# Designing a nanobody against a Sellimonas HPr family phosphocarrier protein

Target, the HPr family phosphocarrier protein from Sellimonas: MIQLAVRFRQNEDVPKFVDIVEKLPYHADLTSGKRVVDAKSLLGVFALSKASRLKLSIYANYTDIDPSHLNCLAEFSGKKSESDRQEIA

Starting nanobody, numbered sequentially along the chain: DVQLVESGGGLVQAGGSLGLSCAASGTISKRNVFGWYRQAPGKQREMVATSPNPDRTKYADSAKGRFTISRDNAKNTVYLQMNSLKPEDTAVYYCNYMQQTSDNIVLFYWGQGTQVTVSS

The two are predicted to dock like this:
Amino acid sequence: MIQLAVRFRQNEDVPKFVDIVEKLPYHADLTSGKRVVDAKSLLGVFALSKASRLKLSIYANYTDIDPSHLNCLAEFSGKKSESDRQEIA
Amino acid sequence: DVQLVESGGGLVQAGGSLGLSCAASGTISKRNVFGWYRQAPGKQREMVATSPNPDRTKYADSAKGRFTISRDNAKNTVYLQMNSLKPEDTAVYYCNYMQQTSDNIVLFYWGQGTQVTVSS
């Protein structure tokens, strides 16, 4: 199972996110605490999109997913801490 | 956190060879994937080769038979040997590193890129 922290900054991010996830040949969920929606469902993701602590779970091994496909999701990454990436002070 | 240092780019004549390397340093997970990507001016970034740990290398069709990806896990370094270079191979080449933490979170890292120019 692969997990990504998710952050939507604009309403337009939600359809872009769902379009990318729909192309994955694996089941995927978006969660906020105990709330779970199908990450391939536009309505489901919109309903959860303003919640905090969003997490995408993809039910696949990290070696089985094309890294270029996962890299399309990087723009929606919710970073746990900016300091973990050694950003310029 | 992880930093990537790419090297080996430059100018080479068509038909020539060039080796790229990318060293990862910092907090390294054994559950990782190295990749080489490239972007020519006015084109989208494209995959060239990937090397997951454990080994399951993949190549783009344009690279098969000419390019070889390899890795040295002791040095956390990935290499791309490019042979029979063509002007169409001219691009900025990017190292990509993905790792999965013990909490199953995937983190993404990109190098700054290295220019490869193949003259006719």

All structures and binding outcomes here are computed predictions, not measurements.

1. Q: What does V106L, in the binder's CDR3, do? A: It is predicted to be beneficial and is kept. Leucine retains valine's contact with target I2 and its backbone hydrogen bond to target Q3, and also reaches L4 on the same strand. The longer side chain probably fills this hydrophobic patch better.

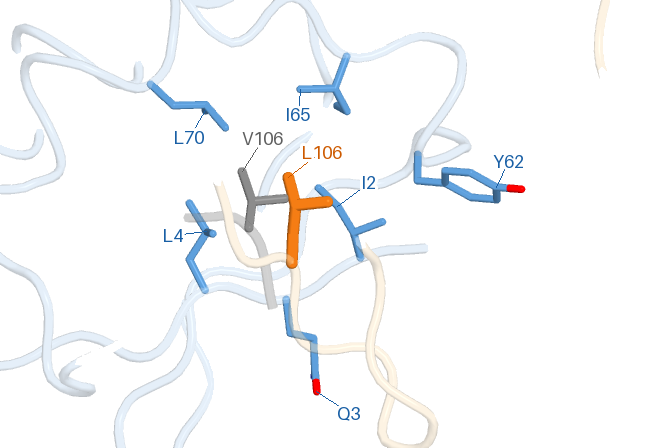
V106L near target I2, Q3 and L4, with the old side chain gray, the new one orange and target residues blue. In every panel, a dashed line is a polar contact in that particular model; the description keeps to bonds found in a majority of the models.

2. Q: How does M98Q, also in CDR3, fare? A: Predicted affinity is far lower than for the best design so far, so M98 stays. Methionine rests on target I65 and P67, and a polar amide may lack suitable partners in this version of the interface. The mutant cannot be placed reliably enough to check.

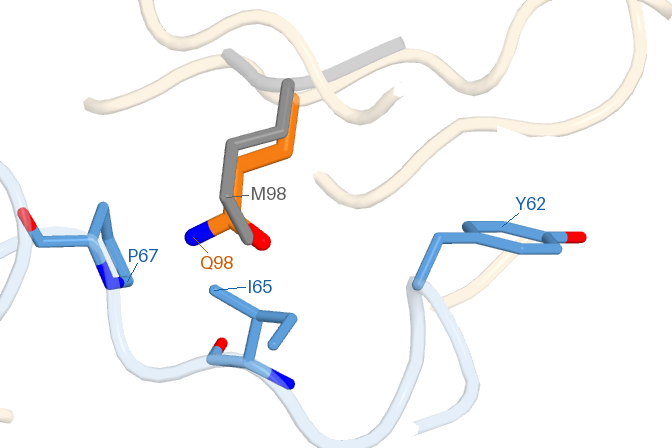
M98Q, overlaid on the earlier pose, near target Y62, I65 and P67.

3. Q: What happens with R31I+Q100T+L106Q, spanning CDR1 and CDR3? A: The set is computed to be highly unfavorable, gives no dependable binding mode, and is dropped. Binder R31 and Q100 both contact target Y62 beforehand, and Q100 hydrogen-bonds to the backbone of target M1. Putting glutamine against target I2 and L4 in place of L106 is one plausible cost, but no substitution is isolated.

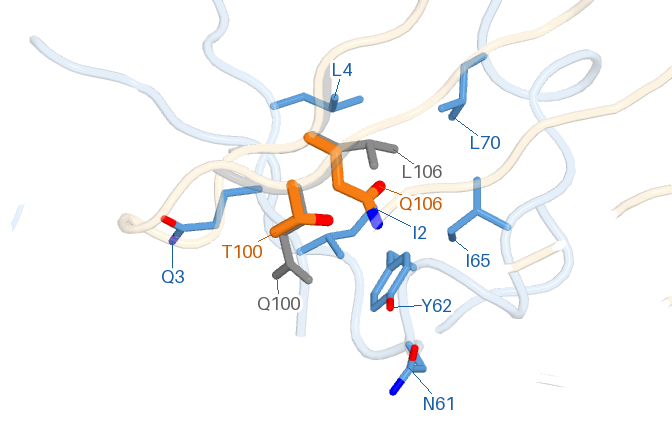
L106Q and Q100T, overlaid on the earlier pose, near target I2, L4 and Y62.

4. Q: What is the effect of V33T in CDR1? A: It is predicted to be strongly deleterious, with an uncertain pose, and valine stays. V33 lies against target Y62. Threonine has nearly the same shape, so trading a methyl for a hydroxyl probably disturbs a nonpolar contact in this setting.

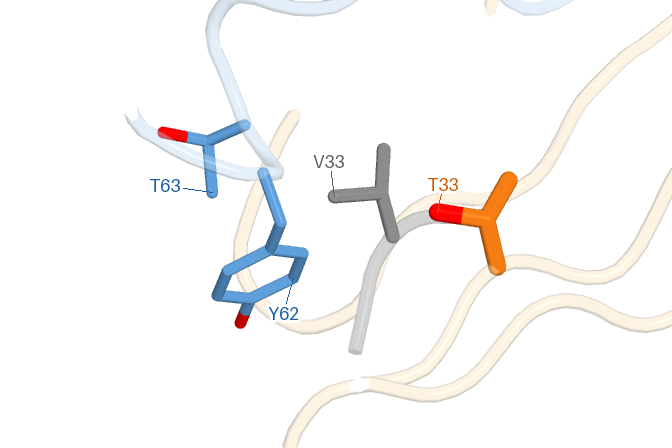
V33T beside target Y62 and T63.

5. Q: What if CDR3 carries L106D? A: Predicted affinity is much lower, and the mutant, which finds no convincing placement, is discarded. Leucine covers target I2 and L4, where a charged aspartate would likely shed water without gaining a partner.

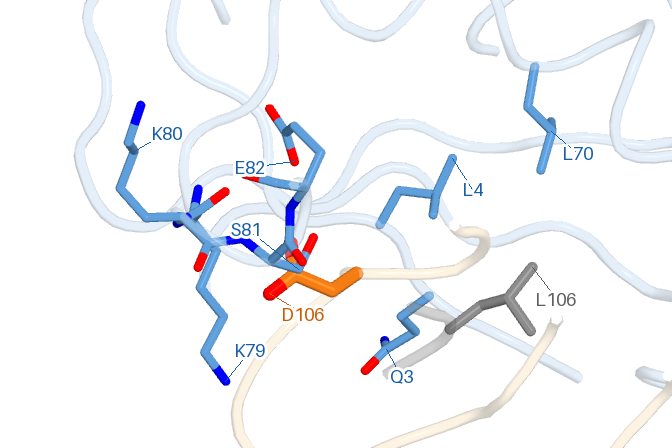
L106D, overlaid on the earlier pose, near target Q3, L4 and L70.

6. Q: How does L106I compare with the best design so far? A: It is computed to be very unfavorable, so leucine remains. No trustworthy pose is available to explain this. Isoleucine is similarly hydrophobic but, like valine, branches next to the backbone, which suggests that shape matters against target I2 and L4.

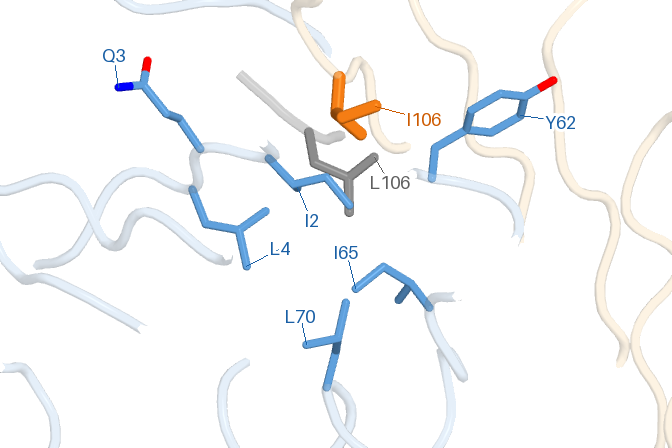
L106I beside target I2, Q3, L4 and L70.

7. Q: What does N96D, at the base of CDR3, do? A: Predicted affinity is higher, and the substitution is carried forward. Where asparagine touches target P67, aspartate hydrogen-bonds to target N71, whose amide is a natural donor for a carboxylate. The binder also shifts, bringing its V33, Y37 and M47 against target P67, N71 and S68 respectively, so the gain may be spread along this helix.

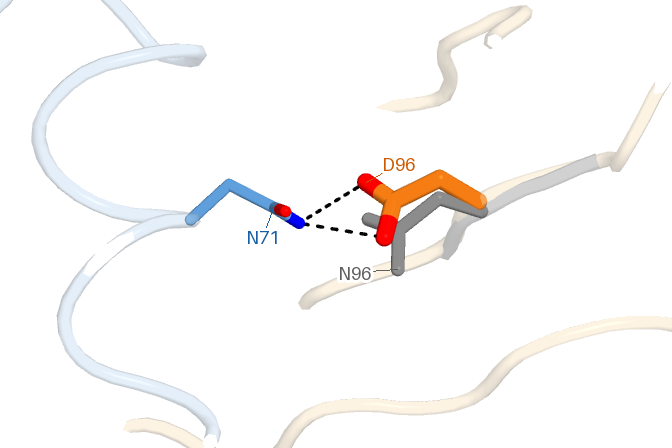
N96D near target N71, with the old binder overlaid on the new pose.

8. Q: What follows from R31K+D103N+F108E, in CDR1 and CDR3? A: The combination is predicted to be severely deleterious, has no settled pose, and is rejected. In the best design so far, R31 meets target Y62, D103 grazes target Q3, and F108 covers target L70, L73, A74 and S77. Placing a charge on that largely nonpolar surface is a likely cause, though the other substitutions may contribute.

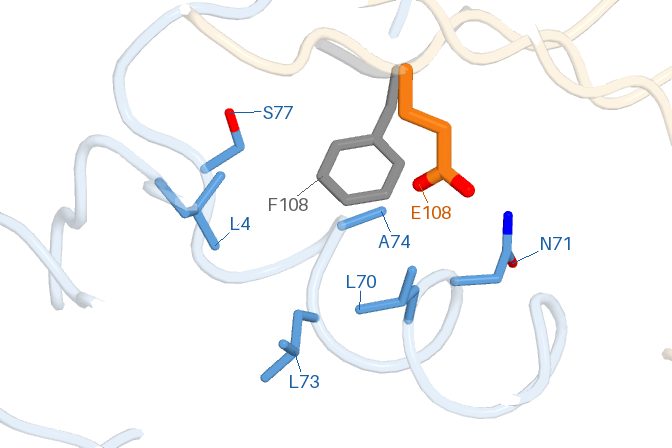
F108E, overlaid on the earlier pose, near target L70, L73, A74 and S77.

9. Q: How does V33T behave with D96 in the binder? A: Predicted affinity is far lower, and valine is retained. V33 now touches target P67 as well as Y62. A hydroxyl may be poorly accommodated between these rings here, but the mutant's geometry is too uncertain to say.

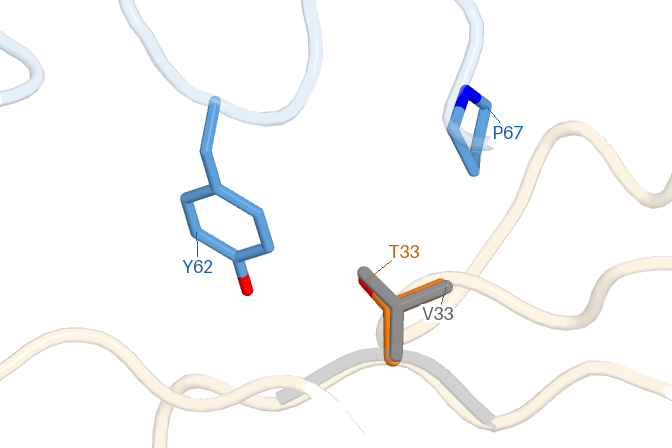
V33T, overlaid on the earlier pose, near target Y62 and P67.

10. Q: What comes of Q100L+L107F in CDR3? A: The pair is computed to be favorable and gives the new best design so far. L100 forgoes glutamine's hydrogen bond to target M1 but adds target I2 to its Y62 contact. L107 only brushes target K79, whereas F107 spreads over target K79, S81 and E82. Either gain in packing, or both, could be responsible.

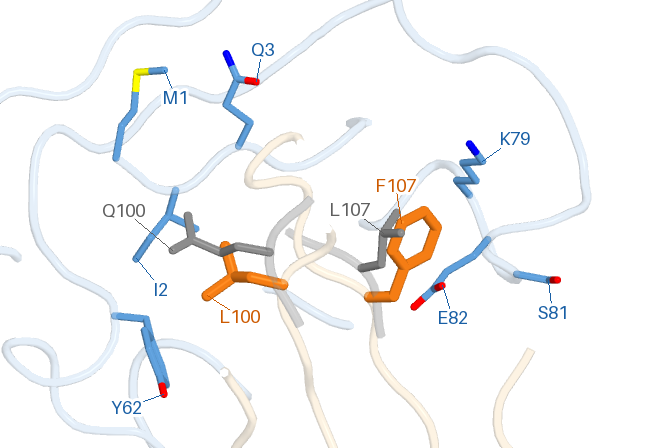
Q100L and L107F near target I2, Y62, K79, S81 and E82.

11. Q: What does V33T do alongside binder L100 and F107? A: It is predicted to be deleterious and is not adopted. Threonine keeps valine's contact with target P67 and hydrogen-bonds to target Y62. However, binder N53 loses its backbone bond to Y62, and binder M47 and T50 leave target S68 and P67. These losses may outweigh the new bonding.

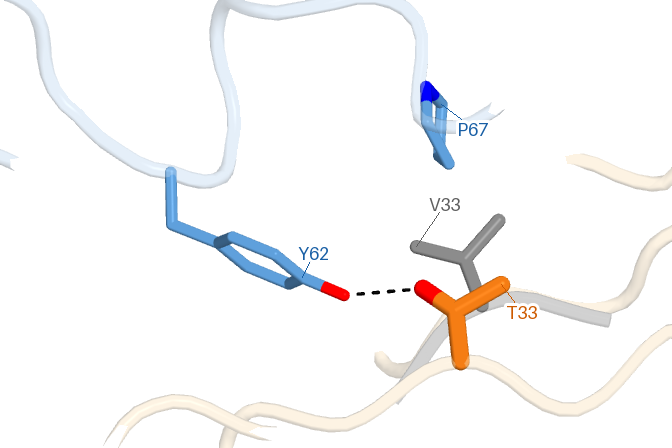
V33T beside target Y62 and P67.

12. Q: How does N104E+F108L, in CDR3, turn out? A: It is computed to be strongly unfavorable, yields no reliable complex, and is set aside. Binder N104 bonds to target Q3 through its backbone, which glutamate could in principle preserve. Leucine may cover target L4, L73, A74 and S77 less well than the F108 ring, but the effects cannot be separated.

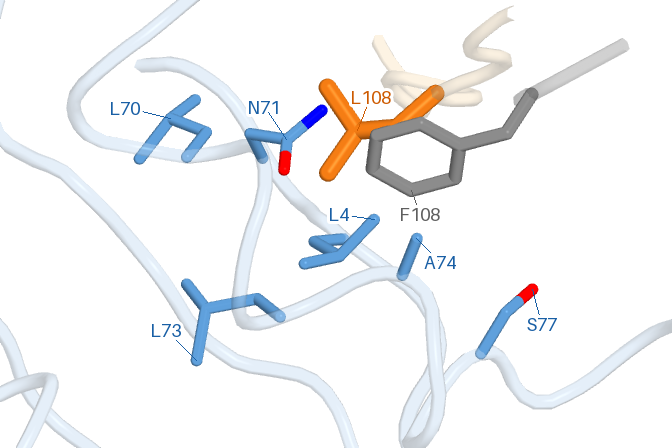
F108L near target L4, L73, A74 and S77.

13. Q: What about P54M+T101H, in CDR2 and CDR3? A: Predicted affinity is much lower, and neither is kept. Binder P54 skims target Y62 and T63, and T101 skims target E82; afterwards, methionine hardly reaches Y62 and histidine has no stable partner. These marginal contacts do not explain the loss. It may relate to a shifted pose, in which binder Y37 leaves target N71 for D66, P67 and S68.

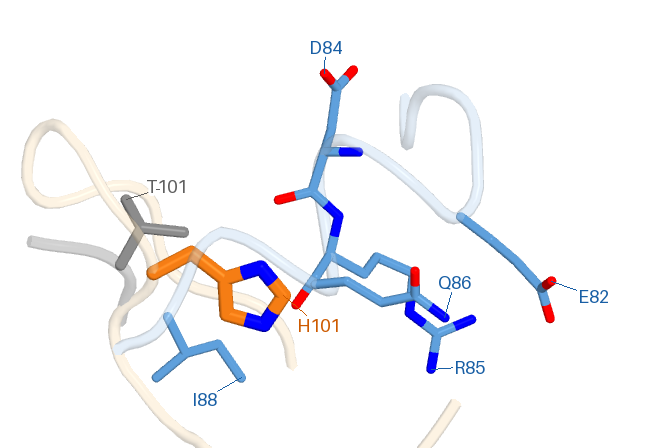
T101H near target E82, D84 and R85.

14. Q: What is the result of V33T+D96S+M98Q, in CDR1 and CDR3? A: The set is predicted to be beneficial, and all of it is carried forward. Binder T33 hydrogen-bonds to target Y62 while still touching P67, and S96 maintains aspartate's bond to target N71. Where M98 simply lies against target P67, L70 and N71, Q98 hydrogen-bonds to Y62, N71 and the P67 backbone. Since V33T and M98Q are each computed to be unfavorable alone in earlier designs, the polar groups may support one another as a network, although no single substitution can be credited.

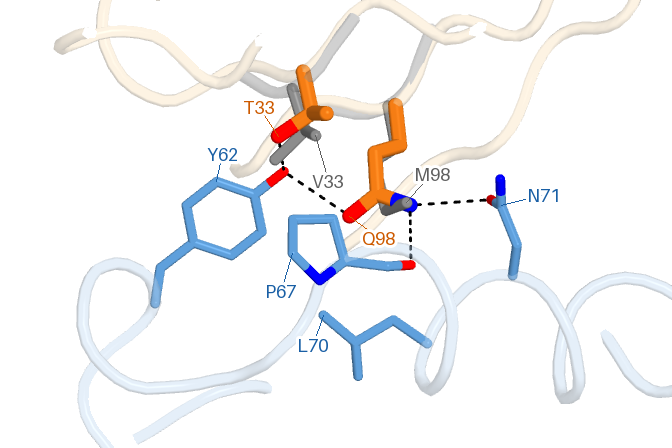
M98Q and V33T near target Y62, P67, L70 and N71.

15. Q: What happens with T33I+P54Q+F108Y, one substitution in each CDR? A: The mutant is computed to be highly unfavorable, with no well-defined placement, and is dropped. Isoleucine lacks the T33 hydroxyl for bonding to target Y62, while tyrosine adds a hydroxyl to a ring nestled among target L4, L70, N71, L73 and A74. Binder P54 scarcely meets target T63 but may stiffen its own loop. Any of these could matter.

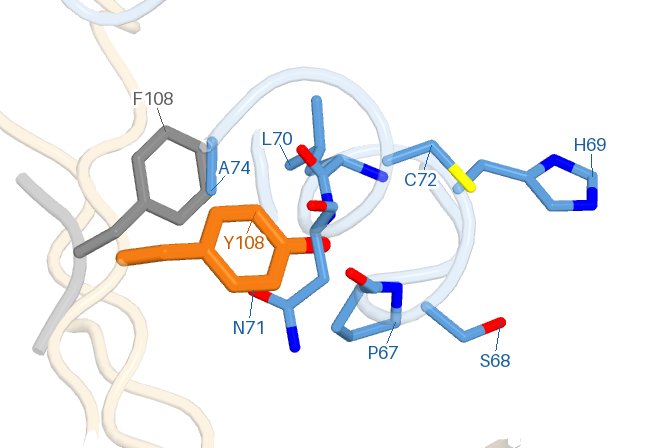
F108Y, overlaid on the earlier pose, near target L70, N71 and A74.

16. Q: How does I105L+Y109T, in CDR3, fare? A: Predicted affinity is far lower, so the best design so far stands. Binder I105 only grazes target Q3 and R85, whereas L105 settles against Q3 and L4. Threonine, however, loses the Y109 contact with target S81, and binder D1 loses its bond to the backbone of target E82. A looser hold on this target loop may contribute, though neither substitution is tested alone.

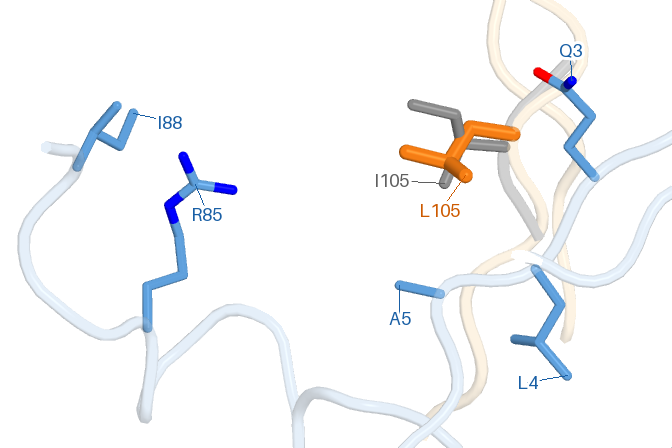
I105L near target Q3, L4 and R85.

The best design overall is mutant 14, which differs from the start by V33T+N96S+M98Q+Q100L+V106L+L107F. Its predicted affinity is far higher than the starting nanobody's, and its interface is modelled with confidence.

Final sequence: DVQLVESGGGLVQAGGSLGLSCAASGTISKRNTFGWYRQAPGKQREMVATSPNPDRTKYADSAKGRFTISRDNAKNTVYLQMNSLKPEDTAVYYCSYQQLTSDNILFFYWGQGTQVTVSS

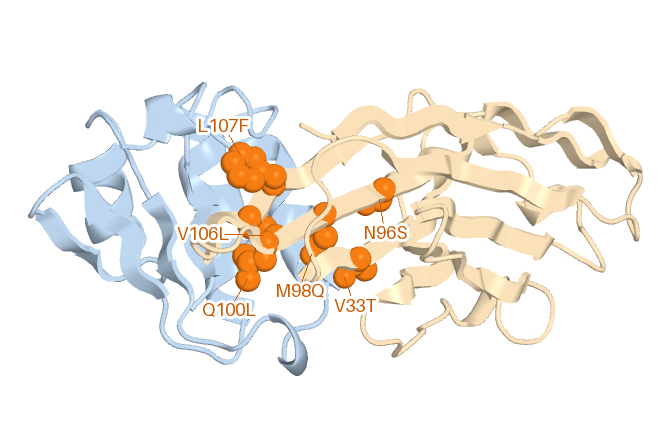
The final complex, with the target pale blue, the binder pale orange and side chains that differ from the start as orange spheres.

For this target, the predictions favor a CDR3 that pairs its backbone with target Q3 through positions 104 and 106 and covers the nearby nonpolar surface. Binder L100 meets target I2 and Y62, L106 meets I2 and L70, and F108 lies between L4 and the helix bearing L70, L73 and A74. Aromatic residues at binder 107 and 109 cover the target loop around S81.

Against target Y62, P67 and N71, the predictions favor hydrogen-bonding side chains supplied together: binder T33, S96 and Q98, joined by framework Y37. They disfavor introducing T33 or Q98 alone, and replacing L106 with aspartate or even isoleucine. Every mutant that replaces binder R31, P54, F108 or Y109 also has much lower predicted affinity, so these are prudent to keep, although each is changed only alongside other residues.